# Editing a minibinder against a bacterial flavoprotein-like domain

The target was a bacterial fumarate reductase/succinate dehydrogenase flavoprotein-like C-terminal domain-containing protein.

Target sequence: MGRNEITAGTVSPSYILPIQALQRLQKIMDDYCGGIGTNYMTNGNTLKKALKDLDILQEDLENIGAEDLHQLMRAWEVKHRTLVSQCVTEHTLFREETRWPGYYYRGDFLKLDDDNWHCLTVSKYDSKTGKFEMEKAPLYHLIDDEKNETEAS

Starting binder, 90 residues: GDDDDYDPFFMQFEYIEDGESMKLRLVIERIDLDDDYVLYKIYIYIRRKDKNGKVKEKFKRIVKKAPKDEPIWDVIFRILSRILRRFRHH

In silico complex, binder last:
């Protein structure tokens, strides 16, 4: 179902174009969530700034404009990418450890912490609320539930 | 490597919209290939529940070569984006 308020030809004085939204999203993630410019380093304070800026972007995406079908498809893409970016940022903030040193760093929690974080982190998002809720869950069901034979074809 | 310094990465994303829900679970293993590249083994579990309560499950394993200097969150971002787009465009 996935309804979107974006329609072709909709005009508002405060609307943004899809390419502008995509560029804004990229900058938020590069600046705050461990991009190349920060040597893959992030921390809780900058992740919280990212979440604030992502929330503002989500509000602005309600006024996204599309002048043709190409822009309409890009508008759908930026909405998907923004939601995925929120998800990634929420998980990075919630999991207070550096589990893969050399590939990203929680600069405020530089070590792997199996005492607290040998677990699944779960993000729950309901489109009605627009909010993420985070929790831990046990790992012990992961292997028993997986079937990996679909790659044989 | 083979030296046990790298534990699997674990996350689950649950998404609810219009009475439908999706659970997406990722387990990512990494194996160093050489100075420049890694091999990711990505285990994906997807459980979707439609408006009528009908459940469909899918398990998938992907093996992917990637540069060592690519942030893990970029890898996860690409996986989540692809899967979310597919399920929202059903």
């Amino acid at each position: 179902m996935g309804r979107n308020e974006i329609t072709a030809g909709t005009v508002s004085p405060s609307y943004i174009l899809p390419i502008q939204a995509l560029q804004r999203l990229q900058k938020i993630m590069d600046d705050y969530c461990g991009g190349i410019g920060t040597n893959y380093m992030t921390n809780g304070n900058t992740l919280k700034k990212a979440l604030k800026d992502l929330d503002i972007l989500q509000e602005d995406l309600e006024n996204i404009g599309a002048e043709d079908l190409h822009q309409l498809m890009r508008a759908w893409e930026v909405k998907h990418r923004t939601l995925v970016s929120q998800c990634v940022t929420e998980h990075t903030l919630f999991r207070e450890e550096t589990r893969w040193p050399g590939y990203y760093y929680r600069g405020d929690f530089l070590k792997l912490d199996d005492d607290n974080w040998h677990c699944l982190t779960v993000s729950k998002y309901d489109s009605k609320t627009g909010k993420f809720e985070m929790e831990k869950a046990p790992l012990y069901h992961l292997i028993d539930d997986e079937k990996n034979e679909t790659e044989a074809s | 490597g083979d030296d046990d310094d790298y534990d699997p990465f674990f996350m689950q994303f649950e998404y609810i919209e219009d009475g439908e829900s999706m659970k997406l679970r990722l387990v990512i293993e990494r194996i160093d290939l050489d100075d420049d590249y890694v091999l990711y083994k990505i285990y994906i579990y997807i459980r979707r529940k439609d408006k009528n309560g009908k459940v469909k499950e899918k398990f998938k394993r992907i093996v992917k070569k990637a540069p060592k200097d690519e942030p893990i969150w970029d890898v996860i971002f690409r996986i989540l984006s692809r899967i979310l787009r597919r399920f929202r465009h059903h």

All structures and binding outcomes here were predicted by computation, and none was measured.

## Step 1: E17D

E17D had a neutral predicted effect. On the binder's first strand, E17 lay against target S127. The shorter aspartate kept that contact and added a hydrogen bond to it, without evident benefit. The starting design remained the template, the best design so far and the basis for the next edit.

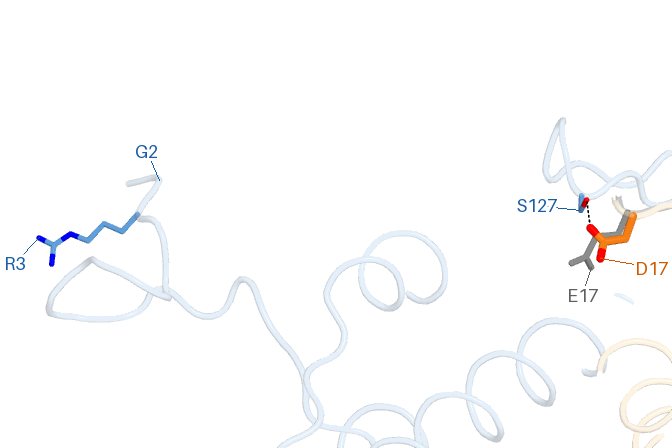
E17D beside target G2, R3 and S127, with the old side chain gray, the new one orange and target residues blue. Each close-up shows one of several predicted models, with close polar atoms joined by dashes; only those that persist from model to model count as bonds in the text.

## Step 2: F59Y

F59Y was predicted to leave binding about the same and was not kept. This fourth-strand phenylalanine only grazed target D145, and tyrosine only grazed I143, so the added hydroxyl probably had little to engage.

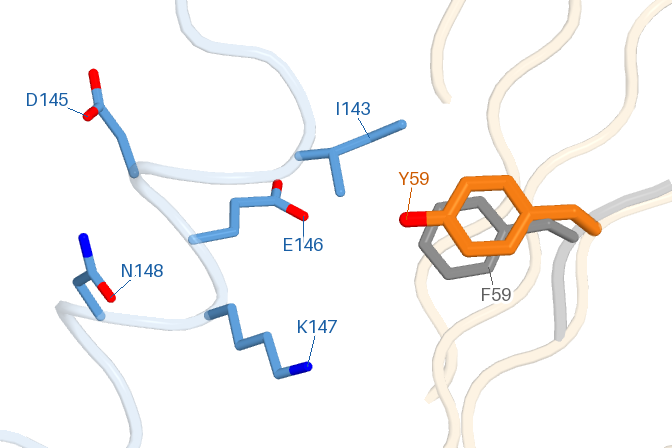
F59Y near target I143, D145 and E146.

## Step 3: E17N

For E17N, the predicted effect was again neutral. Like aspartate, asparagine touched target S127 and hydrogen-bonded to it, suggesting that a negative charge was unnecessary here. The template kept E17.

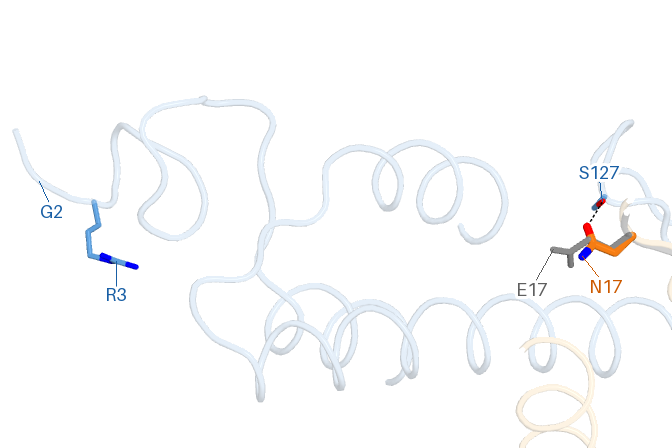
E17N with target G2, R3 and S127.

## Step 4: I72P

I72P was predicted to improve binding and became the template. At the start of the binder's helix, isoleucine had rested against target W100, whereas proline met both W100 and Y104. Proline often suits a helix's first turn, and its ring can lie against aromatic faces, either of which may have helped. Elsewhere, binder P8 gained a backbone hydrogen bond to target R99 and binder F10 reached C119, while binder D7 lost its salt bridge to R99.

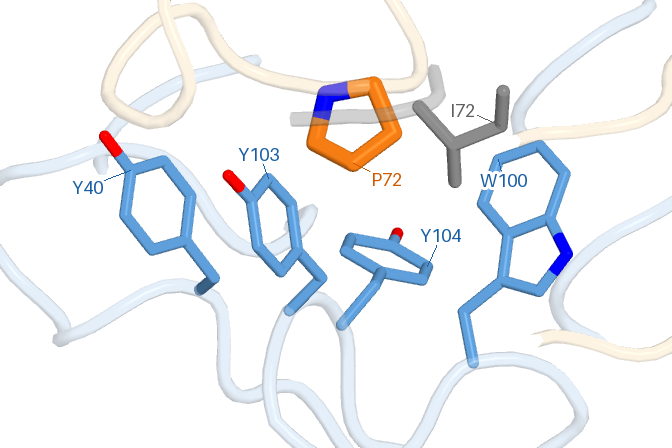
I72P among target Y40, W100, Y103 and Y104.

## Step 5: I16V

I16V made no appreciable difference to predicted binding and was set aside. Both residues paired their first-strand backbone with target Y125 and S127 and touched D126. Main-chain hydrogen bonds likely mattered more here than the missing carbon.

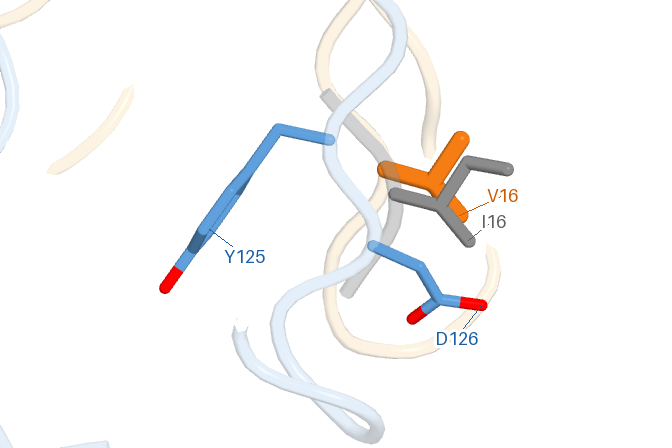
I16V alongside target Y125 and D126.

## Step 6: F10H, L24I and P72I

Together, F10H, L24I and P72I had a neutral predicted effect, leaving the template unchanged. On the first strand, histidine retained phenylalanine's backbone hydrogen bond to target R95 and its contacts with L120 and L139, but lost C119. Second-strand position 24 had no stable target contact with either residue.

The restored I72 touched target W100 and Y104, so reaching Y104 did not require proline. A new salt bridge from binder K23 to target D145 may have offset the cost of undoing step 4, but the combined edits left that unresolved.

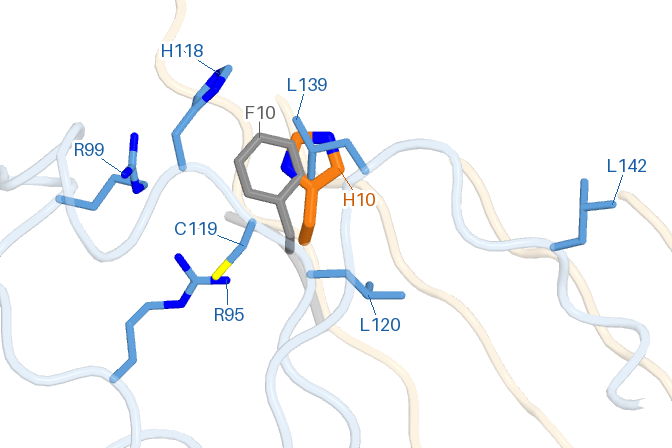
F10H near target R95, C119, L120 and L139.

## Step 7: F13Q, R85N and R88S

F13Q, R85N and R88S were predicted to impair binding severely and were discarded. In the template, first-strand F13 sat against target C87 and F132. On the helix, R85 formed a salt bridge with target E77, and R88 hydrogen-bonded to H80. The edited binder could not be placed reliably, so its contacts were unknown. Shrinking all three to neutral polar residues plausibly weakened strand and helix anchoring together, though no one edit could be blamed.

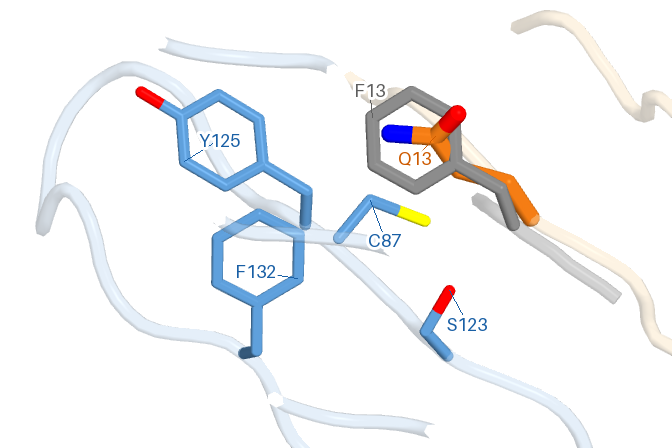
F13Q with target C87, S123, Y125 and F132.

## Step 8: F77W

The predicted effect of F77W was neutral. The helix phenylalanine had leaned against target R81 and V84. Tryptophan kept V84 and formed hydrogen bonds with S85 and the R81 backbone, while binder W73 gained bonds to the backbone of target C33 and G34. These additions brought no clear advantage, and the template retained F77.

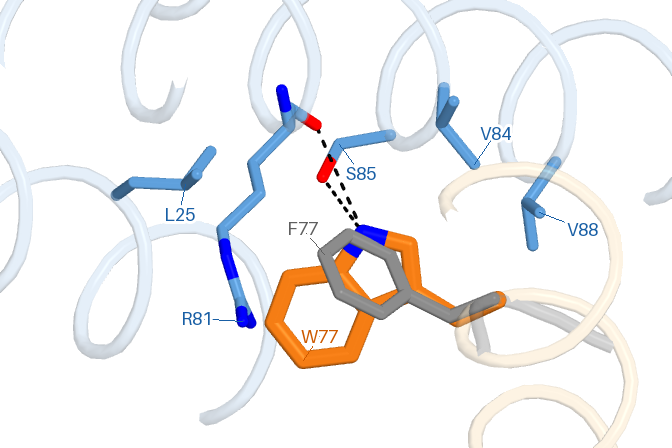
F77W beside target R81, V84, S85 and V88.

## Step 9: Y6I

Y6I left predicted binding essentially unchanged and was not adopted. In this template, neither residue at this loop position held a consistent target contact, which probably explained the tolerance.

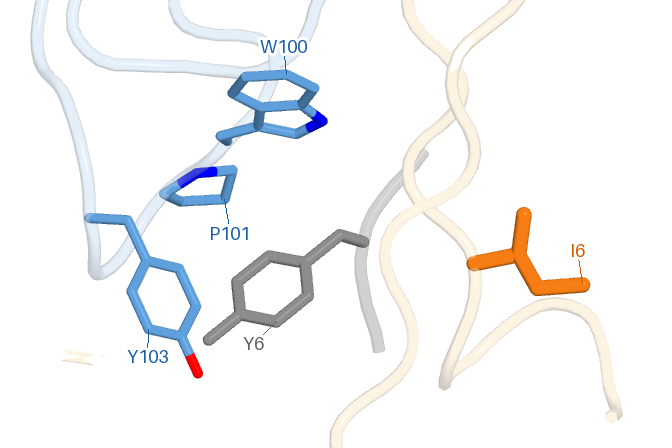
Y6I near target W100, P101 and Y103.

## Step 10: F9M, E14D and W73Q

The predicted effect of F9M, E14D and W73Q was positive, and all three entered the template. First-strand F9 had touched only target W100, while the flexible methionine also reached R95, R99 and Y104. Further along, D14 preserved backbone pairing with target S123 and Y125 and contact with K124, but lost V122. On the helix, glutamine touched target V88 and Y104, as tryptophan had.

Binder Y6 and S81 also gained hydrogen bonds to target Y103 and H80, respectively. Methionine's broader fit was a plausible contributor, but no edit was tested alone.

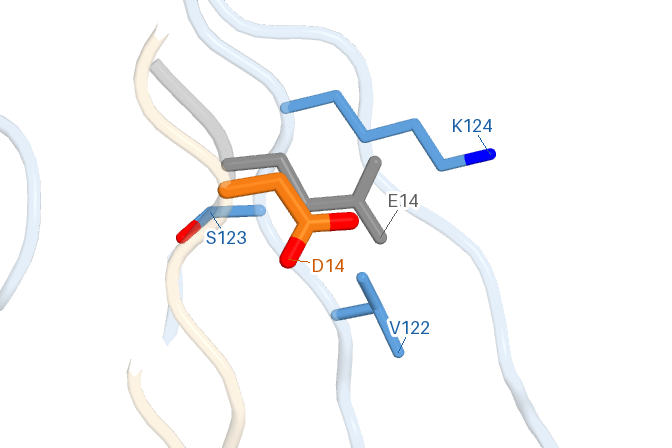
E14D alongside target V122, S123 and K124.

## Step 11: I16Y, R47H and S81A

I16Y, R47H and S81A were predicted to leave binding much as it was, and none was kept. Y16 preserved the pairing with target Y125 and S127, again pointing to a backbone role. On the third strand, histidine gave up arginine's salt bridge to target E149 and touched I143 and D144 instead. On the helix, alanine lost serine's side-chain hydrogen bond to target H80 but kept the backbone bond and the V84 contact. Neither lost interaction appeared essential in this combination.

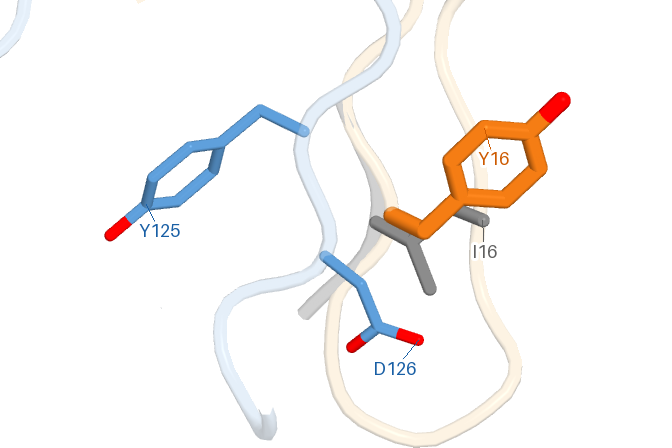
I16Y next to target Y125 and D126.

## Step 12: M11Q, K68L and S81T

For M11Q, K68L and S81T, the predicted effect was strongly negative, and the template stood. The binder shifted on the target. First-strand M11 had rested on target H91, whereas glutamine met W100. In a loop, leucine only brushed target Y103, which lysine had contacted. T81 lost serine's hydrogen bonds to target H80 and barely reached H80, R81 and V84.

Binder D14 now paired with target T121, suggesting that the strand had slipped. A polar residue at position 11 or a helix-disfavoring, beta-branched one at 81 might have contributed, but their effects were inseparable.

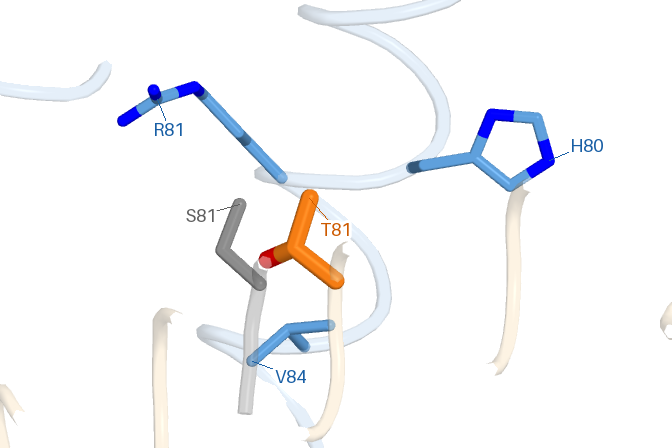
S81T with target H80, R81 and V84.

## Step 13: F13M

F13M had a neutral predicted effect and was not carried forward. Methionine maintained the contacts with target C87 and F132 and added Y125, suggesting that this hydrophobic site did not need an aromatic ring.

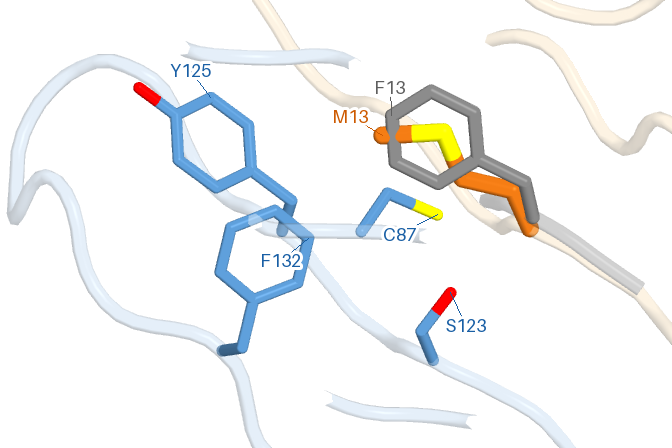
F13M among target C87, S123, Y125 and F132.

## Step 14: E17F

E17F was predicted to impair binding greatly and was dropped. Glutamate had touched target S127, but with phenylalanine no dependable binding arrangement emerged. Since aspartate and asparagine had been tolerated earlier, this strand position seemed to suit polar residues over a bulky hydrophobic ring. The single original contact did not explain so large a loss.

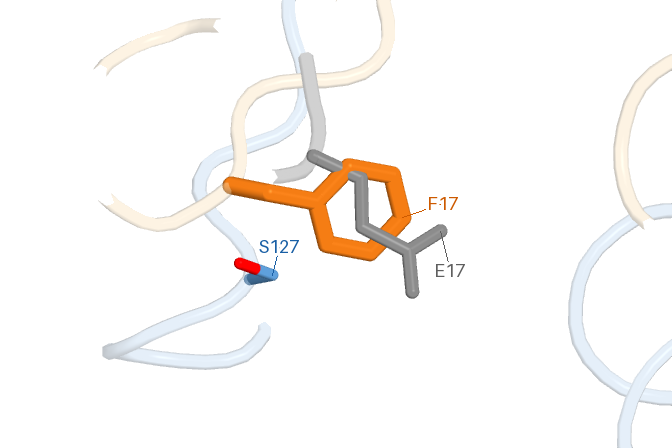
E17F beside target S127.

## Step 15: S81L, R85M and R88L

The helix edits S81L, R85M and R88L produced little predicted change, so the template was retained. L81 gave up hydrogen bonds to target H80 and lay against R81 and V84. M85 still touched target W76 and H80, shedding both the E77 salt bridge and an unfavorable closeness to positively charged R81. L88 kept target W76 and added H80. Hydrophobic contact apparently could stand in for the polar interactions on this face.

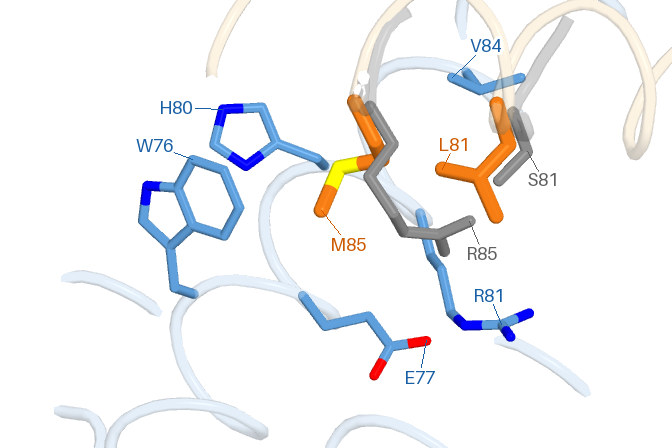
R85M and S81L facing target W76, E77, H80, R81 and V84.

## Step 16: F13L, Y45K and I76R

With F13L, Y45K and I76R, the predicted effect was neutral, and the edits were not kept. L13 held target C87 and exchanged F132 for S123, consistent with a site accepting several hydrophobic shapes. On the third strand, Y45 had touched target E146, while lysine hydrogen-bonded to the I143 backbone. On the helix, I76 had only skimmed target V88, while arginine hydrogen-bonded to T92.

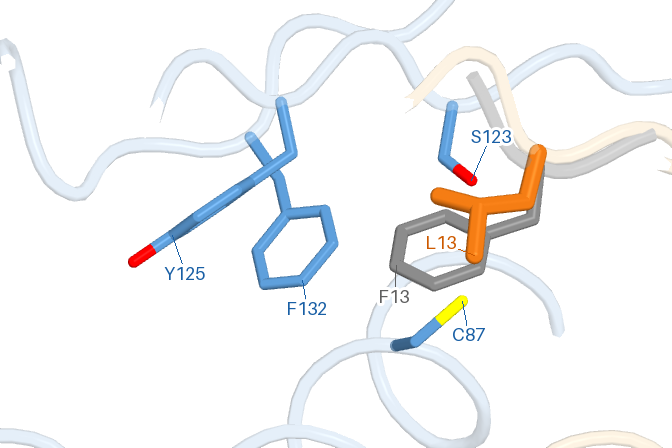
F13L with target C87, S123, Y125 and F132.

## The final design

The best design was the template from step 10, carrying F9M, E14D, I72P and W73Q. Its predicted binding was far better than that of the start, and its interface was modelled with confidence.

Final sequence: GDDDDYDPMFMQFDYIEDGESMKLRLVIERIDLDDDYVLYKIYIYIRRKDKNGKVKEKFKRIVKKAPKDEPPQDVIFRILSRILRRFRHH

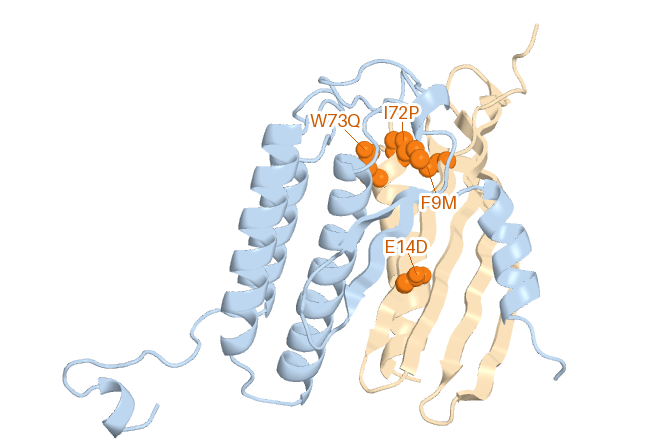
The final complex, with the target pale blue, the binder pale orange and side chains differing from the start as orange spheres.

## What the target wants from a binder

The predictions favored a binder strand, positions 10 to 16, paired through its backbone with target T121 to S127. Position 16 accepted isoleucine, valine or tyrosine. Position 13 suited a hydrophobic residue against target C87, whether phenylalanine, methionine or leucine, and position 17 suited glutamate, aspartate or asparagine.

Around target W100 and Y104, the predictions favored binder P72, along with M9 as part of a three-edit change. The binder helix covered target W76 to V88, accepting phenylalanine or tryptophan at 77 and long side chains, charged or hydrophobic, at 85 and 88.

The clearest edit to avoid was phenylalanine at 17. The predictions also disfavored F13Q with R85N and R88S, and M11Q with K68L and S81T, although only as groups. Extra hydrogen bonds alone repeatedly brought no clear predicted gain.